Mutations in a minibinder directed at a Natronococcus response regulator

Target sequence: MGTVTASESTNILLVEDNPGDVTLVREAFDEVADDVRIDTVPDGDEAMRVLSERRETGTLPDILLLDLNVPGMHGLELLESLQKSPELTAIPVIVLTCSDDETDIAESYNRRANAYLTKPDSSDGFVSLAQAVDEFWLRTAKLPTAPAV

Starting binder sequence: PSPEELLERVQSIRIDPKNPEASQRKLIRLLREARDDPELLKDEWVRRHLIGMSRLNGIVFLYFDPDASPDSPEGKSFAEFKEAFKEYLEALQ

The two are predicted to dock like this:
Amino acid sequence: MGTVTASESTNILLVEDNPGDVTLVREAFDEVADDVRIDTVPDGDEAMRVLSERRETGTLPDILLLDLNVPGMHGLELLESLQKSPELTAIPVIVLTCSDDETDIAESYNRRANAYLTKPDSSDGFVSLAQAVDEFWLRTAKLPTAPAV
Amino acid sequence: PSPEELLERVQSIRIDPKNPEASQRKLIRLLREARDDPELLKDEWVRRHLIGMSRLNGIVFLYFDPDASPDSPEGKSFAEFKEAFKEYLEALQ
């Protein structure tokens, strides 16, 4: 009741305006992992506002999942804006989008996107993505609670 | 290398699921360099970027090739990458 939770969770910021895709991502992670929190923003402008606020409070997300095709600030512009801050540049960015256009892929990498994935076409595909995050991030690569010497 | 030089090398990595060995080779080298150099191990930004990039590499490989044979070239490369990453994380602790 009055106790502050000590639960640690991995925070994912999902930049996605399609509510169906948001639901698929949330359901996939709910099925696979208990300790992931997914916050969503519908566009790049809101993404930058949230990221700026979290930089100031030390609560930046652990992973950014970015759909390029969102309203307002396009995802490529968001990628470019992230490069202006060392704290934001350090956040791993997975571009997760319906586009497999070679131009969009090239432009994402030119703006230092680290990975470009086409959105799954089924709920099983979203579960596979959540499984990959769970296995590698939550089980294999989990960091200690404090920096080691 | 200096922390700044290593950081630029990490930031330039592109993880291409169609050519997973390329990023894995770069990461293996960077992880070993950082593991073996106390100045690189202490650097907060090197740690953040190297861990983040390594996590992405692992996630992308598992997502695109979940059924890859451990005996395939891709599977062997990924196994070596996982070993290098594990050793780096152990050195941080």

The target comes from a Natronococcus response regulator with a CheY-like receiver domain and a winged-helix DNA-binding domain, and may represent only one domain. The binder has 93 residues. All structures and effects on binding described here are computed, and none is measured.

The site is largely nonpolar. The binder's fourth helix runs from target Pro86 and Ala90, across the strand residues Ile94 and Leu117, to the helical surface around Ala132 and Trp137. Its fifth helix covers target Phe136 and Ala141, while a binder loop containing Arg14 and Ile15 hydrogen-bonds to target Tyr109, Asn110 and Asn114. All mutations are in the binder, and each variant is compared with the parent sequence, the best design up to that point.

It would seem that p.Gly52Glu with p.Arg55Ala leaves predicted affinity lower. In the fourth helix, Gly52 only grazes target Pro92, whereas Glu52 packs against target Pro92 and Trp137 but brings its negative charge near target Asp62. Arg55 lies against target Trp137, Ala141 and Leu143 and hydrogen-bonds to the Ala141 backbone; Ala55 reaches only Phe136 and Trp137. Repulsion and lost packing may both outweigh a new salt bridge between binder Lys18 and target Glu102.

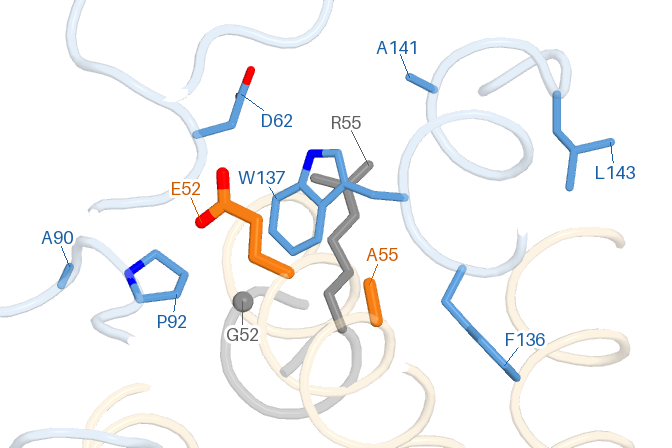
The p.Gly52Glu and p.Arg55Ala mutations near target Asp62, Pro92 and Trp137, with old side chains gray, new ones orange and target residues blue. Each close-up shows one of several predicted models, with close polar atoms joined by dashes; a bond that most other predictions lack is treated as absent in the text.

The mutation p.Leu56Val is predicted to loosen the binder's hold greatly. Leu56, in the fourth helix, rests on target Pro92, Ile94 and Asn114, and the variant yields no reliable binding mode. Valine is shorter and less favorable in a helix, which may matter in this sequence context.

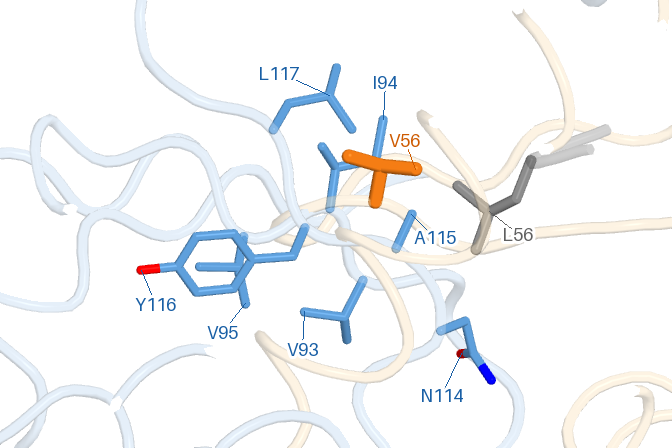
The p.Leu56Val variant laid onto the parent's pose, near target Ile94 and Asn114.

When p.Gly58Tyr and p.Gln93Phe are introduced, the modelled complex is far weaker and its arrangement uncertain. Gly58 in the fourth helix lightly touches target Phe136, and the terminal Gln93 contacts target Pro144. A tyrosine ring may not fit in place of glycine, but the two mutations cannot be separated.

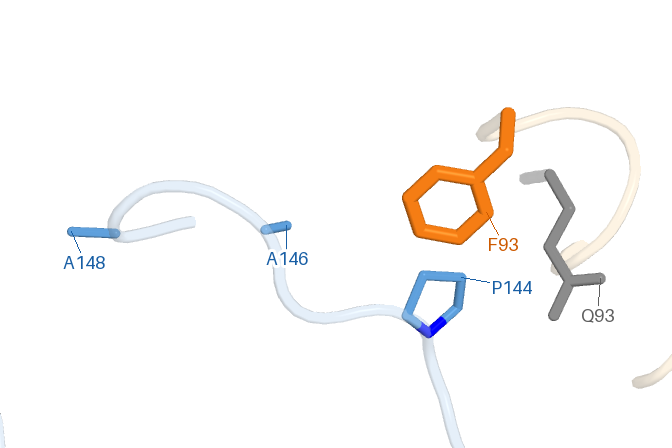
The p.Gln93Phe mutation near target Pro144, Ala146 and Ala148.

It would seem that p.Phe78Asn leaves predicted affinity much lower, with no dependable placement of the binder. Phe78 belongs to a group of fifth-helix phenylalanines around target Phe136. A small polar amide probably cannot replace this aromatic packing and may also unsettle the binder's fold.

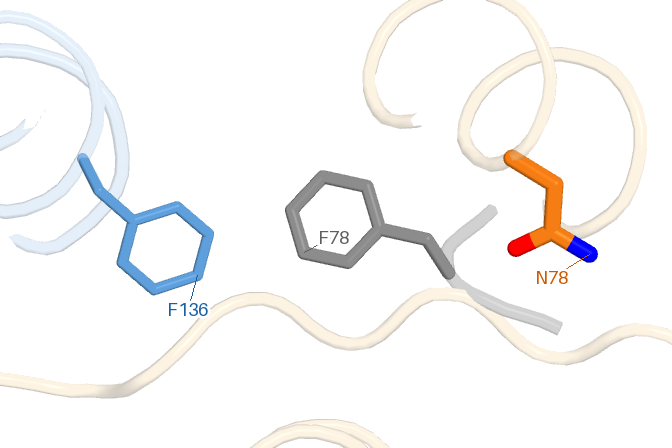
The p.Phe78Asn variant laid onto the parent's pose, beside target Phe136.

Combining p.Arg14Thr with p.Gly58Met gives a far looser computed hold. The parent's Arg14 lies against target Tyr109 and hydrogen-bonds to Asn110, but the variant cannot be placed with confidence. This is another large loss involving a bigger side chain at binder position 58, which suggests crowding near target Phe136 without proving it.

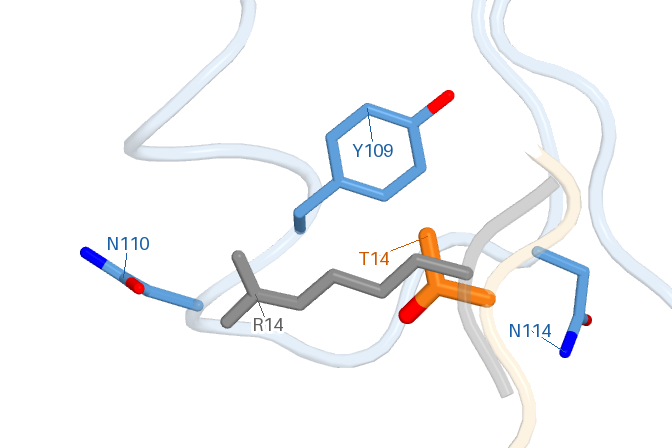
The p.Arg14Thr mutation near target Tyr109, Asn110 and Asn114.

When p.Arg14Met and p.Asp16Ile are introduced into the binder loop, predicted binding is essentially no different. Met14 keeps the packing on target Tyr109 and gives up the hydrogen bond to Asn110. Ile16, like the aspartate, only brushes Tyr109, and binder Arg55 loses its packing on target Ala141. The Asn110 bond appears dispensable here, and the parent stands.

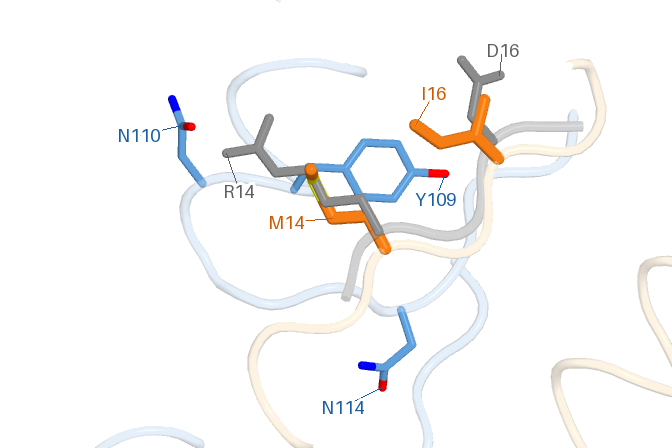
The p.Arg14Met and p.Asp16Ile mutations near target Tyr109 and Asn110.

It would seem that p.Ile15His leaves predicted affinity about where it was. Both residues make backbone hydrogen bonds with target Tyr109 and Asn114, which may explain the tolerance. His15 also packs against Asn114, and binder Arg14 gains a bond to the Tyr109 backbone, without clear benefit. Ile15 is kept.

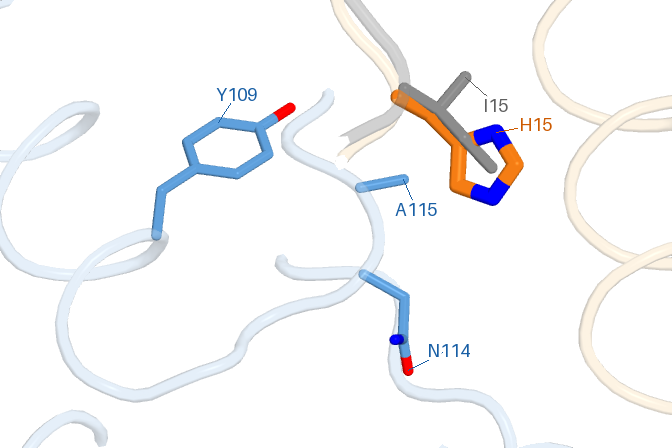
The p.Ile15His mutation beside target Tyr109, Asn114 and Ala115.

The pair p.Ile15Met and p.Lys82Val is expected to loosen the hold sharply, and no convincing complex emerges. In the parent, Ile15 supplies the loop's backbone bonds and Lys82 lies against target Phe136. Valine could shorten that contact or strain the fifth helix, but methionine is not tested alone and may share responsibility.

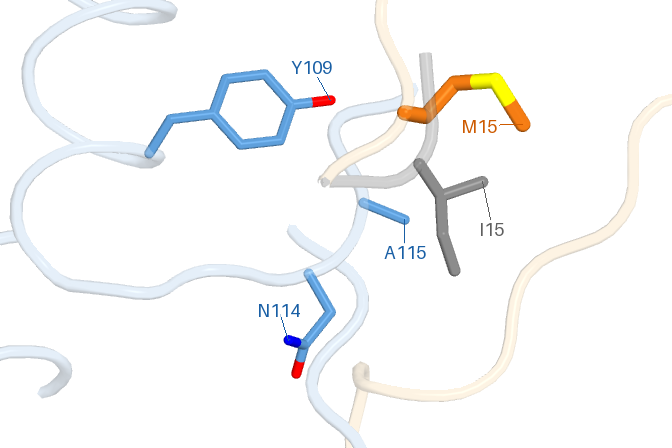
The p.Ile15Met mutation near target Tyr109 and Asn114, with the variant laid onto the parent's pose.

When p.Arg55Met and p.Leu56Val are introduced together, the predicted complex is tighter. Met55 retains target Trp137 and Ala141 and adds Phe136, giving up Leu143 and the arginine's hydrogen bond. Val56 retains target Ile94 and Asn114 but not Pro92. Binder Gln11 and Arg48 gain contacts with target Arg112 and Ala90, respectively. Since p.Leu56Val alone is strongly unfavorable, Met55 changes how valine is tolerated, perhaps because an uncharged chain settles better on the aromatic patch. Whether valine itself helps is unknown. This variant becomes the parent sequence.

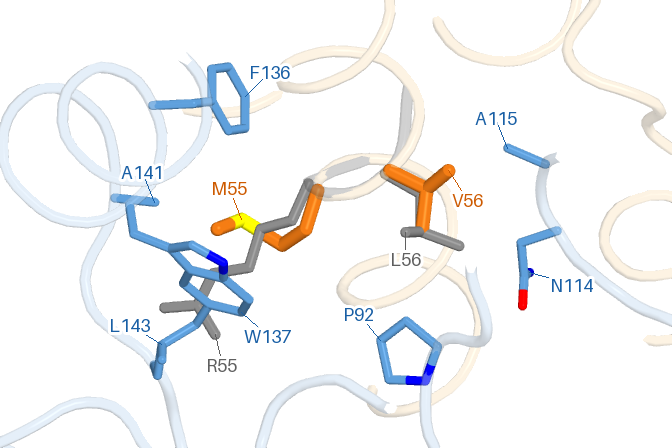
The p.Arg55Met and p.Leu56Val mutations near target Pro92, Asn114, Phe136 and Trp137.

It would seem that p.Gly52Lys leaves predicted affinity lower. Unlike glycine, Lys52 packs against target Ala90, Ile91 and Pro92 and hydrogen-bonds to the Thr89 backbone. However, binder Val56 loses target Ile94, and binder Gln11 loses target Arg112. Together with the Glu52 variant, this suggests that a long side chain of either charge disturbs the seating of the helix.

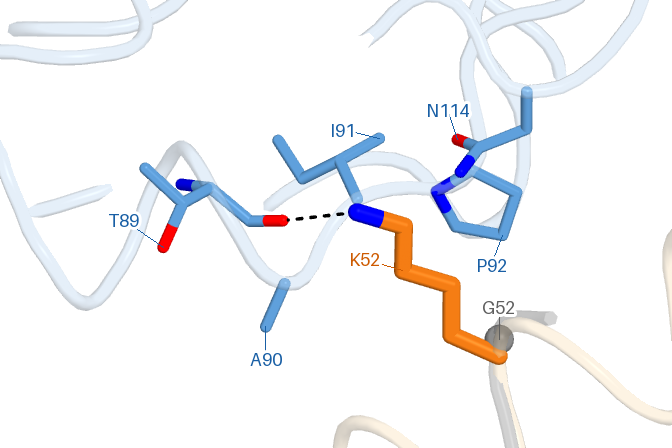
The p.Gly52Lys mutation against target Thr89, Ala90, Ile91 and Pro92.

The mutation p.Arg48Tyr is computed to give a looser hold. Tyr48, in the fourth helix, keeps the arginine's contact with target Ala90 and adds the stretch from Leu143 to Pro147. Binder Trp45, Met55 and Phe85 also gain contacts toward this end of the target. The contacts do not explain the decline, although ordering a potentially flexible tail could carry a cost.

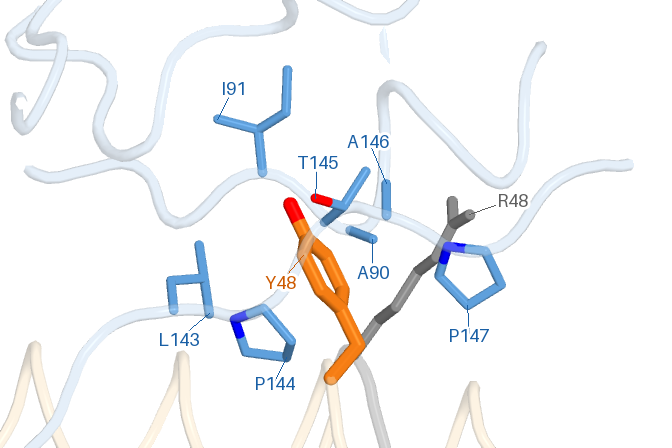
The p.Arg48Tyr mutation near target Ala90 and residues Leu143 to Pro147.

When p.Arg14Gln is introduced, the modelled complex is about as tight as before. Gln14 remains against target Tyr109 without bonding to Asn110. As with methionine, the packing appears sufficient without the positive charge. The parent retains Arg14.

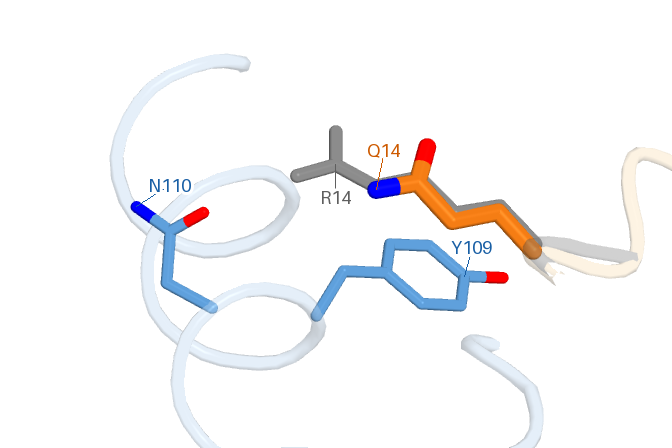
The p.Arg14Gln mutation beside target Tyr109 and Asn110.

It would seem that p.Met55Leu leaves predicted affinity higher. Leu55 keeps target Phe136 and Trp137 and relinquishes Ala141, so added contact is not the explanation. Leucine is less flexible than methionine and favors helices, and may fit the aromatic rings at a lower conformational cost. It is carried into the parent sequence.

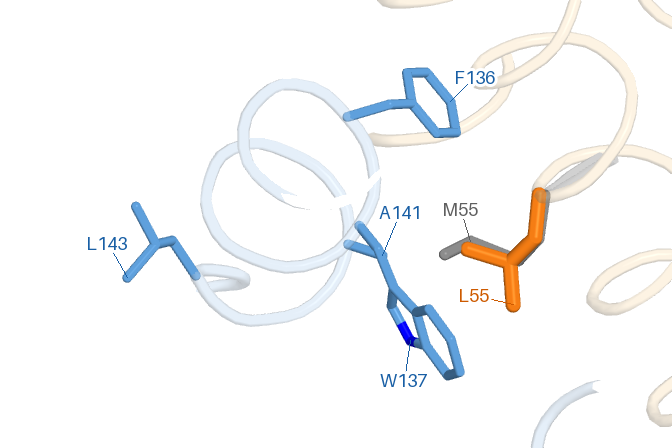
The p.Met55Leu mutation beside target Phe136, Trp137 and Ala141.

With p.Ser54Thr and p.Val56Glu, the expected hold is much looser and the binding mode is unresolved. In the parent, Ser54 scarcely meets target Phe136, and Val56 sits on target Ile94 and Asn114. Burying a carboxylate against isoleucine is a plausible cause, though threonine may also disturb the fourth helix.

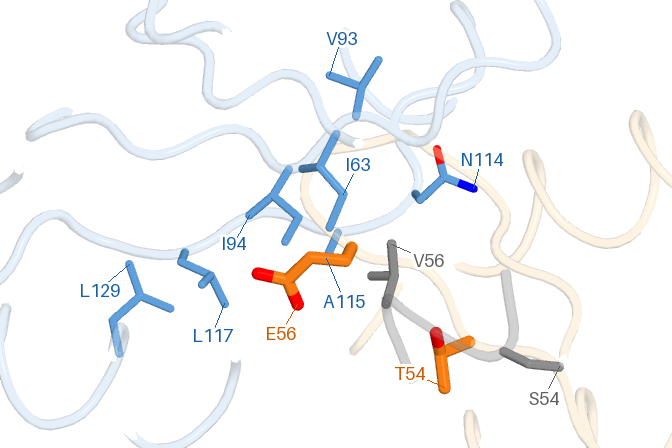
The p.Ser54Thr and p.Val56Glu variant laid onto the parent's pose, near target Ile94, Asn114 and Leu117.

When p.Lys86Tyr is introduced into the fifth helix, the predicted complex is weaker. Tyrosine contacts target Thr140 just as lysine does, while binder Val60 loses target Leu117. The ring finds no new partner, and the contacts offer no clear reason for the decline.

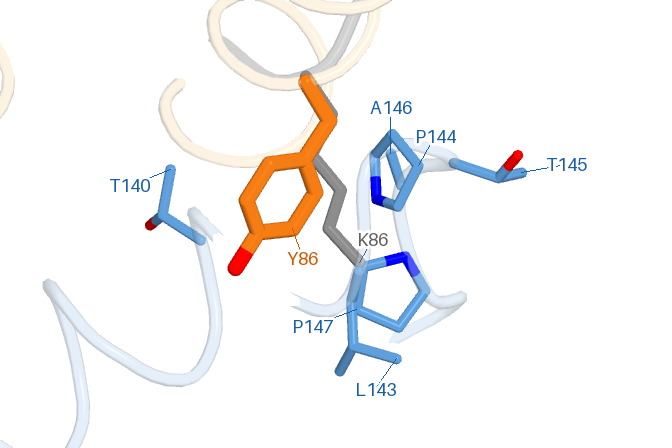
The p.Lys86Tyr mutation near target Thr140 and Leu143.

It would seem that p.Leu89Ser leaves predicted affinity higher. By this stage Leu89, in the fifth helix, only skims target Ala141, and Ser89 makes no stable contact with the target. Binder Ile15 regains its backbone bond with target Asn114, while binder Val60 and Lys82 lose target Leu117 and Phe136, respectively. The benefit is probably indirect, especially as loss of the Val60 contact also accompanies the weaker Tyr86 variant. Ser89 is carried forward.

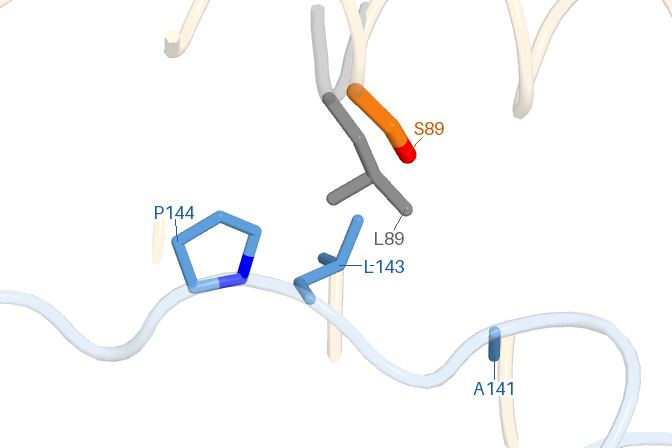
The p.Leu89Ser mutation near target Ala141, Leu143 and Pro144.

The best design overall carries p.Arg55Leu, p.Leu56Val and p.Leu89Ser. Its predicted binding is far stronger than that of the starting binder, and its interface is modelled with confidence.

Final binder sequence: PSPEELLERVQSIRIDPKNPEASQRKLIRLLREARDDPELLKDEWVRRHLIGMSLVNGIVFLYFDPDASPDSPEGKSFAEFKEAFKEYSEALQ

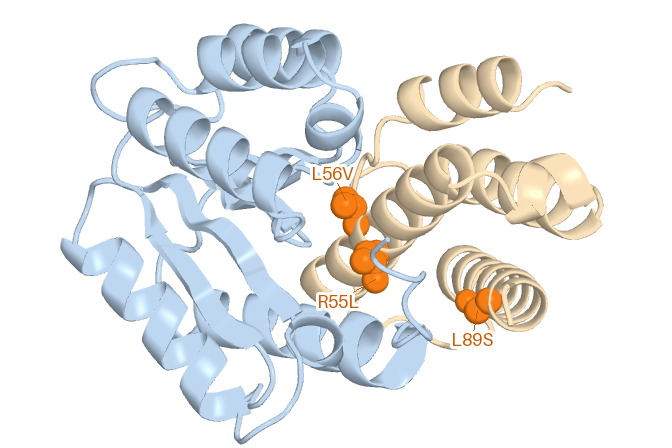
The whole final complex, with the target pale blue, the binder pale orange and side chains that differ from the start as orange spheres.

The predictions favor a binder that covers target Phe136 and Trp137 with nonpolar side chains, particularly leucine at binder position 55 and phenylalanine at 78, alongside Phe81 and Phe85. They favor an aliphatic residue at binder position 56 over target Ile94, although valine is supported only beside Met55 or Leu55. Binder Trp45, His49, Ile59, Leu62, Tyr63 and Phe64 extend the interface from target Pro86 to Leu117 and Ala132, but are not varied. The binder loop maintains backbone bonds to target Tyr109 and Asn114, accepting isoleucine or histidine at 15 and arginine, glutamine or methionine at 14. At the edge, serine is preferred to leucine at binder position 89.

The predictions disfavor long charged residues in place of binder Gly52, asparagine at 78 and tyrosine at 48 or 86. Bulk at 58 and a negative charge at 56 are also suspect, though tested only alongside other mutations. On this target, a close nonpolar fit appears to count for more than additional contacts at the rim.